How mutations changed a computed minibinder for Suppressor of forked

Target, Suppressor of forked domain-containing protein: MFEGMLREYPKRTDLWSIYIDQEIRLGDEDVIRALFERAISLSLPPKKMKFLFKKYLEYEKSVGDEERIESVKRKAMEYVESTLT
Starting minibinder, 93 residues: SSEEEEREERRRERAEELLEVVLERYRRSEGDGPYGEKRLREIAKLIFEFSDDEAEDIAIVAREERGSPEGRLIALLALLILFFDIIFPELLQ

A model of the two together, with the target as the first chain:
Amino acid sequence: MFEGMLREYPKRTDLWSIYIDQEIRLGDEDVIRALFERAISLSLPPKKMKFLFKKYLEYEKSVGDEERIESVKRKAMEYVESTLT
Amino acid sequence: SSEEEEREERRRERAEELLEVVLERYRRSEGDGPYGEKRLREIAKLIFEFSDDEAEDIAIVAREERGSPEGRLIALLALLILFFDIIFPELLQ
């Protein structure tokens, strides 16, 4: 269901949020992180990307460690730096 | 839709107005060269007062409209400020 909707409407971050929340409830960290990484790989407009990075950061604060938290921050900085290219 | 297109046009016009405000502040803050700390601090103070929508819109317009060094600098600053609470939460104290 979500995969079809996201294929058709990939810029709808509310759909990404619901899908991610569903996977968080299921608790498979590898699946959850893969979903976050798919979402941020789309390089959406800045405010939508901020929403995704903030959600990813909150997830890692709850279940991850310092290294994973810093990795999310680094990826957000990498997105910001892409304005130079 | 036509209504959506008009809304996007008004939003872009607003962003161009804000960009001109930022550019005027940049030009007025001479003395340190194009990347001087004092000049960058003045621009950052101004952009910090913008909403998230305004910061996003300025970053897009500054990057698209100019391709100039000033435009890229303003876009970078706007995005850094927009993402500030994610990248540098410790500095918000």

The target belongs to a eukaryotic protein family involved in processing the 3' ends of messenger RNA. The binder sits against two stretches of it, one running from Pro45 to Leu57 and the other from Lys73 to Leu84. Together they offer a nonpolar surface (Pro46, Met49, Phe53, Met77, Val80, Leu84) dotted with positively charged lysines (Lys47, Lys50, Lys54, Lys73). Every structure and every effect on binding described here was computed, and none has been tested in the laboratory.

In the starting design, two binder helices do most of the work. Helix 3 brings acids to the lysines: Asp52 forms a salt bridge with target Lys50, Asp53 forms one with Lys47, and the side chain of Glu56 hydrogen-bonds to the backbone of Lys47. Farther along, Arg63 packs on Thr83. Helix 4 supplies the nonpolar face. Leu76 meets Leu84, Leu79 and Leu80 reach Val80, Leu82 lies on Pro46 and Lys50, Phe83 covers a broad patch around Pro46, Phe53 and Val80, and Ile86 rests on Lys50, Phe53 and Lys54. Ile87 touches Ala76 and Met77, and Asp85 pairs with Lys50 and Lys54. In the loop after helix 4, Pro89 and Glu90 meet Lys73.

The first design carried I86A and E90D. Ile86, in helix 4, packed on target Lys50, Phe53 and Lys54, while Glu90, in the loop, formed a salt bridge with Lys73. Predicted affinity fell sharply, and the starting design stayed the running best. The model could not settle on a trustworthy placement, so there are no new contacts to read. Alanine is much smaller than isoleucine and may have left too little nonpolar surface there.

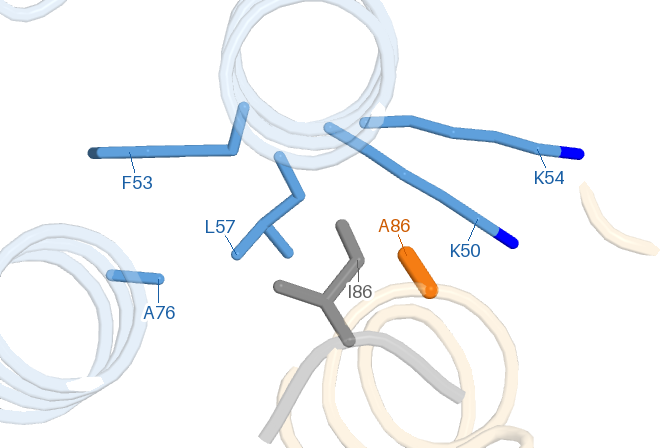
I86A near target Lys50, Phe53, Lys54, Leu57 and Ala76, with the old side chain gray, the new one orange and the target's residues blue. Each close-up shows one of several predicted models, with close polar atoms joined by dashes; the description keeps to bonds found in a majority of the models.

The second design combined L19K in helix 1, I60K in helix 3 and I87L in helix 4. Leu19 had no steady contact, Ile60 only grazed Pro46, and Ile87 packed on Ala76 and Met77. Computed binding went up, so all three mutations were carried forward. Neither lysine touched the target steadily, and Leu87 kept the contacts of Ile87. Elsewhere, binder Tyr35 now packed on Met77 and hydrogen-bonded to Glu81, and Phe88 also reached Met77, while the Glu90 salt bridge was lost. The added contacts around Met77 may account for the gain, but the three mutations cannot be separated.

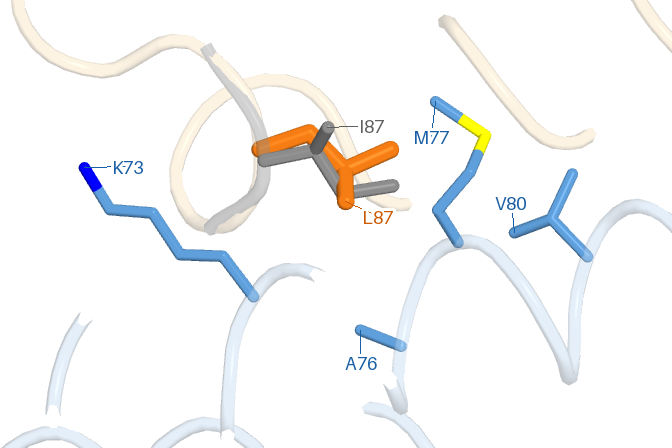
I87L beside target Lys73, Ala76, Met77 and Val80.

Next came L80Y, L82F and D85S, all in helix 4. In the running best, Leu80 made only light contact with Met77 and Val80; Leu82 packed on Pro46, Lys47 and Lys50, its backbone hydrogen-bonding to Lys50; and Asp85 held its two lysines. This design underperformed the running best in silico by a wide margin. Yet Tyr80 packed on Met77, Val80 and Glu81 and hydrogen-bonded to Glu81, and Phe82 kept most of its predecessor's contacts, including the backbone bond. Ser85 hardly met Lys50, and Tyr35 lost its contacts. Two bulky rings may have fitted poorly into space shaped for leucines.

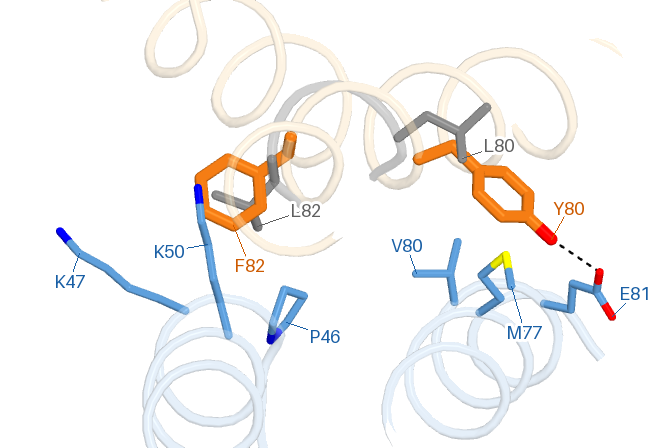
L80Y and L82F with target Pro46, Lys47, Lys50, Met77, Val80 and Glu81.

Another design paired L79F with I86D. Leu79 packed on target Pro46 and Val80, and Ile86 on Lys50, Phe53 and Lys54. The pair was expected to reduce affinity severely, and the running best did not change. No reliable placement emerged, so the new contacts are unknown. A charged aspartate is a poor replacement for isoleucine beside Phe53, which is one plausible cause, though L79F may have contributed.

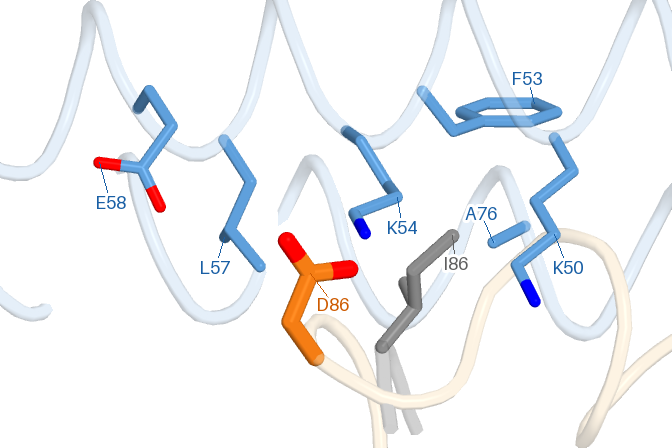
I86D, laid onto the earlier design's pose, near target Lys50, Phe53, Lys54, Leu57, Glu58 and Ala76.

The following design held L82N, F83L and F88Y. Leu82 packed on target Pro46, Lys47 and Lys50; Phe83 covered Pro46, Met49, Lys50, Phe53, Tyr79 and Val80; Phe88, in the loop, lay on Met77. Computed binding went down steeply, and the design was dropped. Once more the model gave no dependable arrangement of the two chains. Asparagine is polar where leucine had faced Pro46, a likely weakness, but the blame cannot be divided among the three.

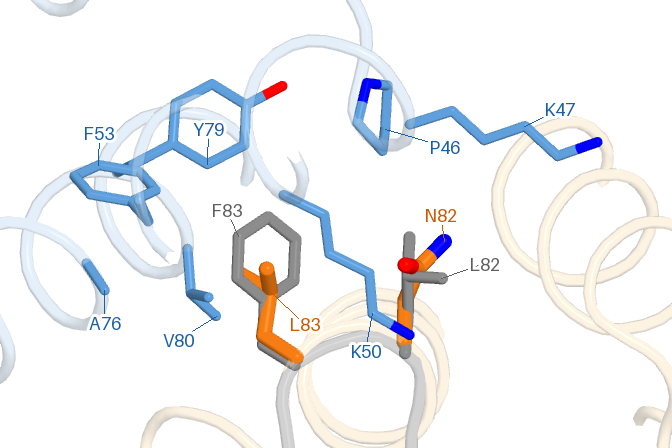
L82N and F83L near target Pro46, Lys47, Lys50, Phe53, Ala76, Tyr79 and Val80.

R63K and L76A were then introduced together. The side chain of Arg63 packed on Thr83 and hydrogen-bonded to its backbone, and Leu76 packed on Leu84. Predicted affinity dropped by a large amount, leaving the running best in place. Lys63 had only a faint contact with Thr83. Ala76 still met Leu84, but Ile86 lost its contact with Phe53. With its smaller side chain, Ala76 probably buried less nonpolar surface against Leu84.

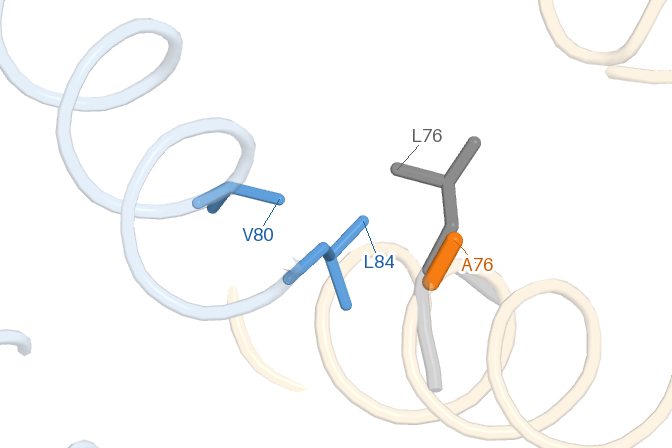
L76A beside target Val80 and Leu84.

The next design joined I47S, in helix 2, to E90D, in the loop. Neither Ile47 nor Glu90 had a steady contact with the target in the running best. This design outperformed it in silico, so both mutations were kept, on top of L19K, I60K and I87L. Ser47 and Asp90 made no steady contacts either. The contacts therefore do not explain the gain.

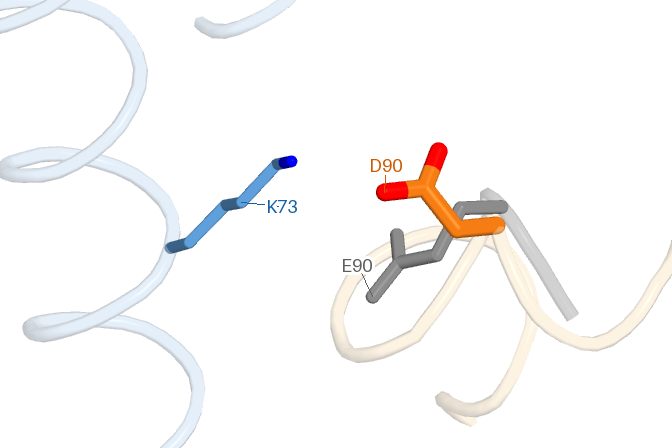
E90D and target Lys73.

On this new running best, one design placed E56F in helix 3 and F88Y in the loop. Glu56 packed on Pro46 and Lys47, its side chain hydrogen-bonding to the backbone of Lys47, and Phe88 packed on Met77. The combination was expected to reduce affinity, and it was set aside. Phe56 still packed on Pro46 and Lys47 and Tyr88 on Met77, but the hydrogen bond was gone, and Asp52, Asp53 and Leu82 lost their packing on Lys47. Phenylalanine has no charge to offer a lysine, which may explain part of the fall.

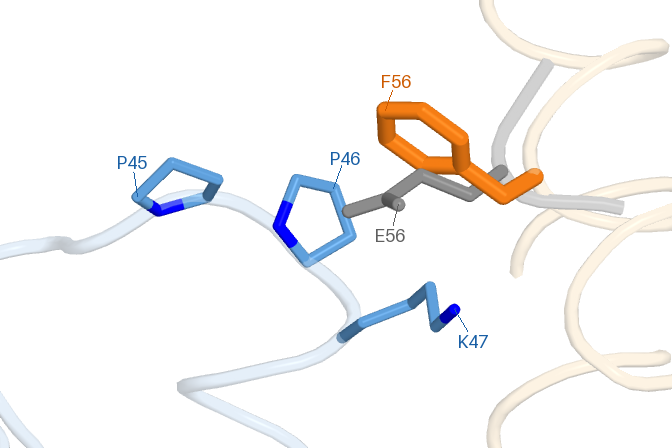
E56F near target Pro45, Pro46 and Lys47.

Another design contained L79Y, L87V and F88I. Leu79 packed on Pro46 and Val80, Leu87 on Ala76 and Met77, and Phe88 on Met77. Computed binding went down, so the running best stood. Tyr79 actually touched more of the target, adding Tyr79 and Thr83, and Val87 kept its contacts. Ile88, however, lost Met77, and binder Asp90 came near target Glu70, a like charge. The smaller, non-aromatic side chain at 88 is a possible cause, but the effects cannot be separated.

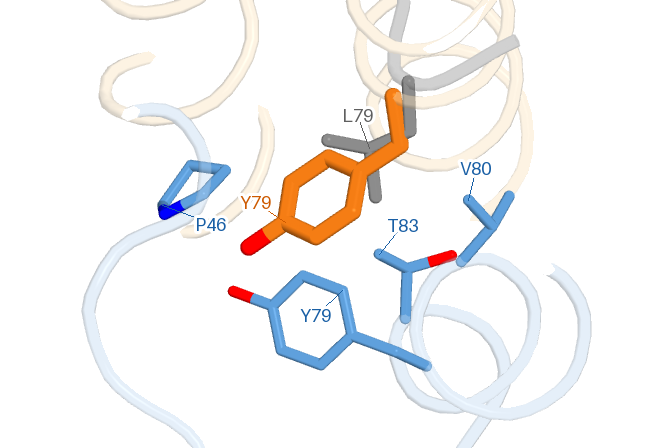
L79Y with target Pro46, Tyr79, Val80 and Thr83.

D52W and L82E formed the next pair. Asp52 packed on Lys47 and Lys50 and formed a salt bridge with Lys50; Leu82 packed on Pro46 and both lysines, with a backbone hydrogen bond to Lys50. Predicted affinity fell heavily, and neither mutation was kept. Trp52 still lay on the two lysines, without the salt bridge. Glu82 retained only the backbone bond, and Glu56 lost both Pro46 and its hydrogen bond. A charged side chain in place of Leu82 probably gave up nonpolar contact with Pro46.

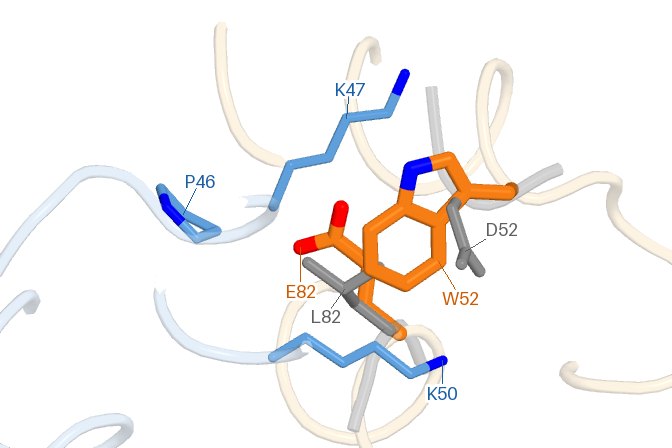
D52W and L82E near target Pro46, Lys47 and Lys50.

Then came Y35P in a loop, with A75R and D85R in helix 4. Tyr35 packed on Met77 and hydrogen-bonded to Glu81, Ala75 brushed Leu84, and Asp85 held Lys50 and Lys54 by salt bridges. This design underperformed the running best in silico. Arg75 gained hydrogen bonds to the backbone of Thr83 and Leu84, but Pro35 and Arg85 had no steady contact, and Phe88 lost Met77. Arginine at 85 puts a positive charge near positive lysines, which may have added repulsion.

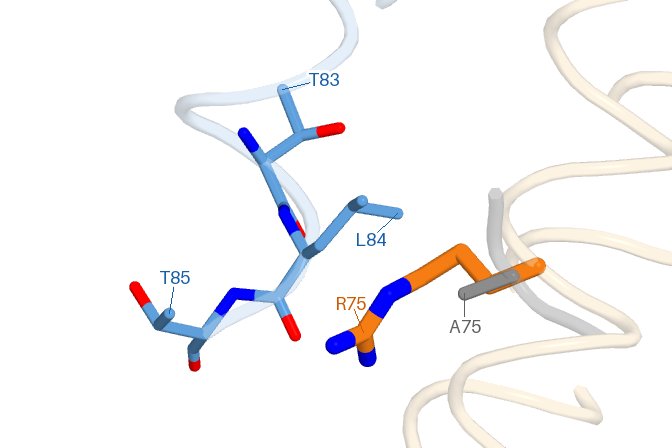
A75R beside target Thr83, Leu84 and Thr85.

F83L and D85E were combined next. Phe83 had the widest contact in the interface, from Pro46 and Met49 through Lys50 and Phe53 to Tyr79 and Val80, and Asp85 paired with Lys50 and Lys54. Predicted affinity was essentially unchanged, and the running best was retained. Leu83 touched only Lys50 and Tyr79, whereas Glu85 kept both salt bridges and also packed on both lysines. The added packing by Glu85 may have offset the smaller side chain at 83.

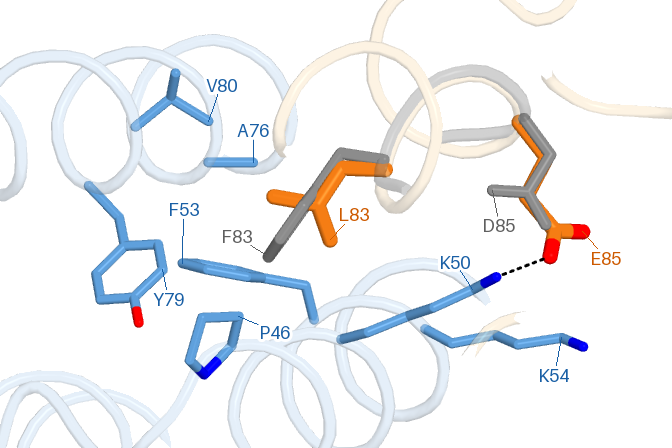
F83L and D85E near target Pro46, Lys50, Phe53, Lys54, Ala76, Tyr79 and Val80.

A further design brought together E56M, L76R and F83I. Glu56 held Lys47 and packed on Pro46, Leu76 packed on Leu84, and Phe83 covered its broad patch. Computed binding went down by a large margin, and all three mutations were discarded. Met56 kept only Pro46, Arg76 still reached Leu84, and Ile83 touched Lys50, Ala76 and Val80. Asp52 and Asp53 also lost packing on the lysines. Replacing Phe83 with a smaller side chain probably cost nonpolar contact, though any of the three could matter.

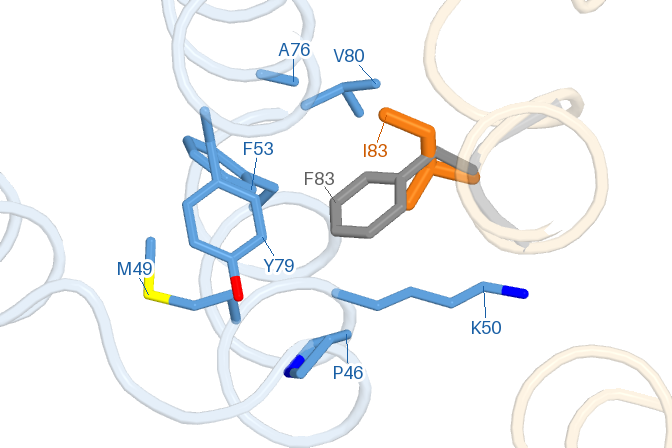
F83I with target Pro46, Met49, Lys50, Phe53, Ala76, Tyr79 and Val80.

L76I and L80A followed, both in helix 4. Leu76 packed on Leu84, and Leu80 on Met77. The two together were expected to reduce affinity greatly, so the running best was unchanged. Ile76 kept its contact with Leu84, while Ala80 met Val80 only lightly and no longer packed on Met77. The small size of alanine is the likelier reason, but L76I cannot be cleared.

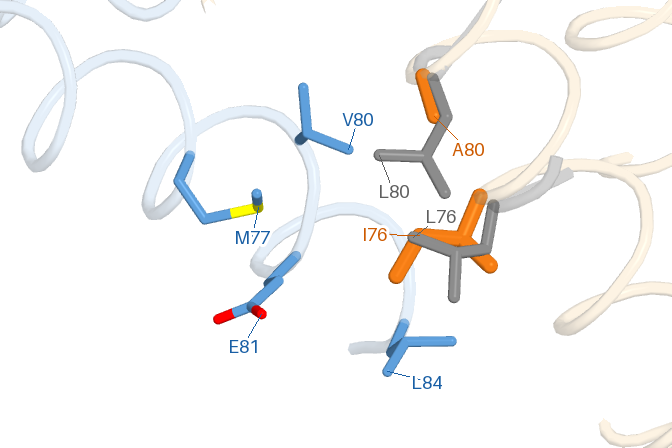
L76I and L80A near target Met77, Val80, Glu81 and Leu84.

The next design altered charged positions, with D52G and D53E in helix 3 and R72K in helix 4. Asp52 formed a salt bridge with Lys50, Asp53 formed one with Lys47, and Arg72 only skimmed Leu84. Computed binding held level, and the mutations were not adopted. Gly52 and Glu53 had just slight contact with Lys47, while Lys72 packed on Leu84, Leu76 gained Val80 and Glu81, and Leu79 gained Thr83. This new packing may have made up for the lost salt bridges.

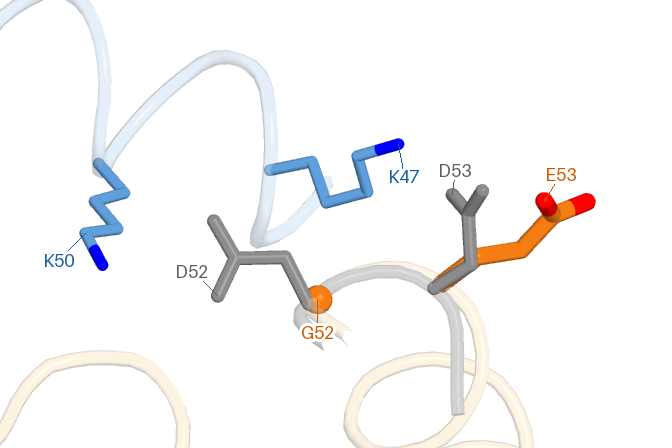
D52G and D53E beside target Lys47 and Lys50.

D52E was then paired with R63G, both in helix 3. Asp52 packed on Lys47 and Lys50 with its salt bridge to Lys50, and Arg63 held Thr83 by packing and a hydrogen bond. The design matched the running best in silico without displacing it. Glu52 preserved every contact of Asp52, as its like charge would suggest. Gly63 touched nothing steadily, though Leu79 now packed on Thr83.

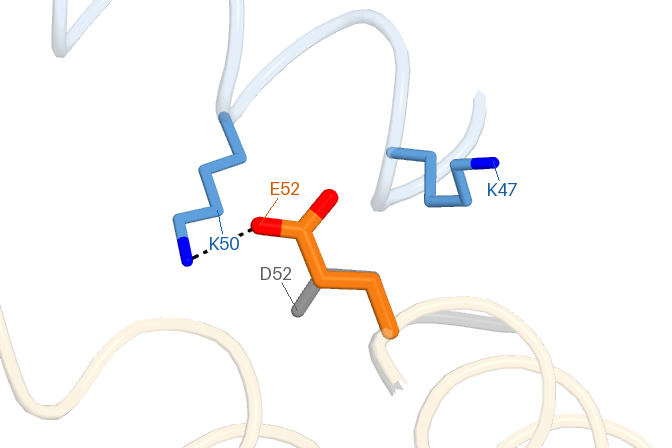
D52E with target Lys47 and Lys50.

Another design set F83R beside F88L. Phe83 lay across its patch from Pro46 to Val80, and Phe88 packed on Met77. Predicted affinity fell far below that of the running best. The model found no convincing placement, so new contacts cannot be described. Arginine puts a positive charge among nonpolar residues and close to Lys50, a probable source of trouble, although F88L came with it.

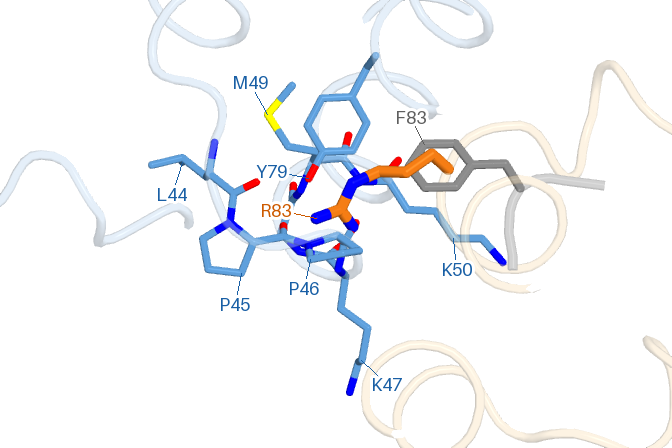
F83R, laid onto the earlier design's pose, near target Leu44 through Lys50 and Tyr79.

E56Y, D85E and F88M came next. Glu56 held Pro46 and Lys47, Asp85 paired with Lys50 and Lys54, and Phe88 packed on Met77. The set was expected to reduce affinity and was rejected. Tyr56 still packed on Pro46 and Lys47 but lost the hydrogen bond, Glu85 kept its salt bridge with Lys54 alone, and Met88 scarcely met Met77. The loss of negative charge at 56 is one plausible contributor.

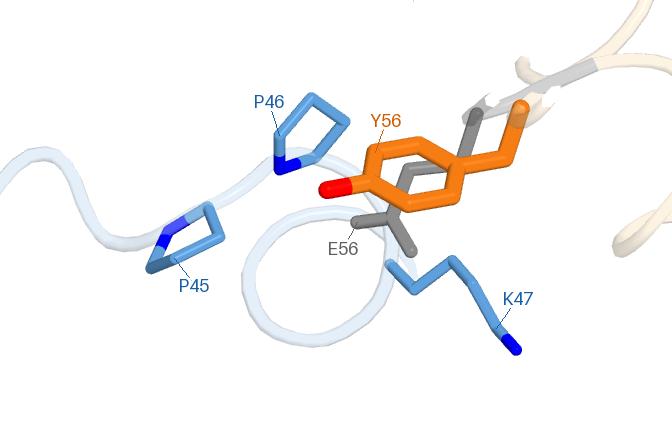
E56Y near target Pro45, Pro46 and Lys47.

The next design carried R39A in helix 2, with R72K and D85G in helix 4. Arg39 had no steady contact, Arg72 only skimmed Leu84, and Asp85 formed salt bridges with Lys50 and Lys54. Computed binding showed no real change, and the running best was kept. Gly85 had no steady contact and Arg63 lost Thr83, while Lys72 lightly touched Thr83 and Leu84 and Leu79 gained Thr83. The salt bridges at 85 may be worth little here, perhaps because lysines and aspartates also interact well with water.

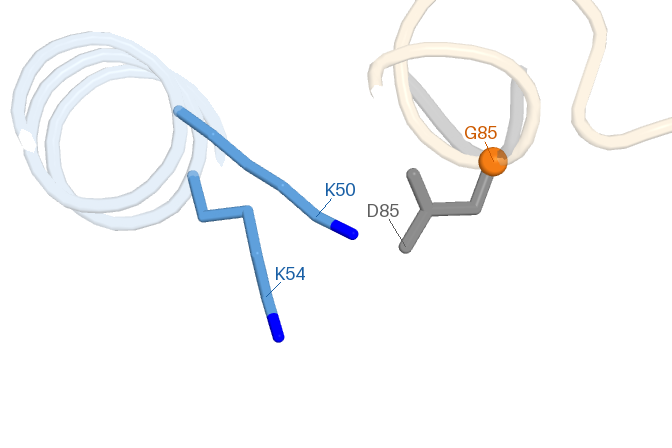
D85G and target Lys50 and Lys54.

The best design overall is thus the start plus L19K, I47S, I60K, I87L and E90D. Its predicted affinity is far higher than that of the start, and its modelled interface is confident.

Best design: SSEEEEREERRRERAEELKEVVLERYRRSEGDGPYGEKRLREIAKLSFEFSDDEAEDIAKVAREERGSPEGRLIALLALLILFFDILFPDLLQ

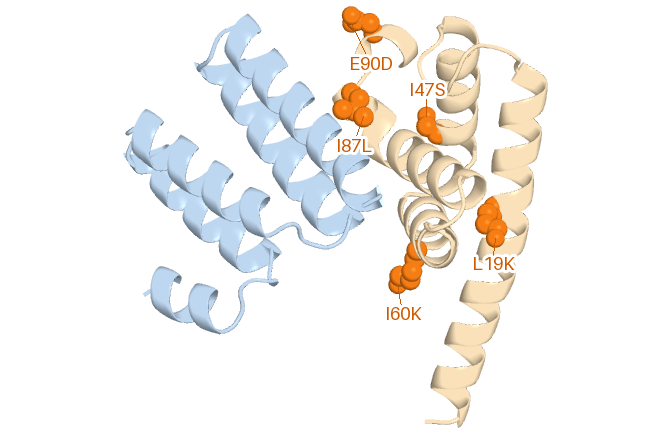
The whole complex, with the target pale blue, the binder pale orange and the side chains that differ from the start shown as orange spheres.

What the predictions favor is a nonpolar helix 4 laid along the groove between Pro46 and Leu84. Leucine is favored at 76, 79, 80 and 82. Every replacement tried there came with a predicted loss, whether smaller, bulkier or charged, but always alongside other mutations. Ile86 also looks important: I86A and I86D both accompanied large drops, and E90D, the partner of I86A, later appeared in an improved design. Position 83 wants a large nonpolar side chain. Phenylalanine is the safest choice, since leucine held level in one combination but not in another, and isoleucine and arginine came with large losses.

Around Met77, the predictions favor Leu87, Phe88 and Tyr35, though no mutation there was tried alone. On helix 3, glutamate at 56 suits Lys47, and its phenylalanine, methionine and tyrosine replacements all appeared in weaker designs. Other charged contacts seem more forgiving. Designs with glycine at 52, 63 or 85 held level, so a visible salt bridge need not be a valuable one. Away from the interface, polar residues at 19, 47 and 60 came with predicted gains that their own contacts do not explain. The things to avoid are polar or charged side chains in the nonpolar core of helix 4, shrinking its leucines to alanine, and, more tentatively, positive charge facing the target's lysines.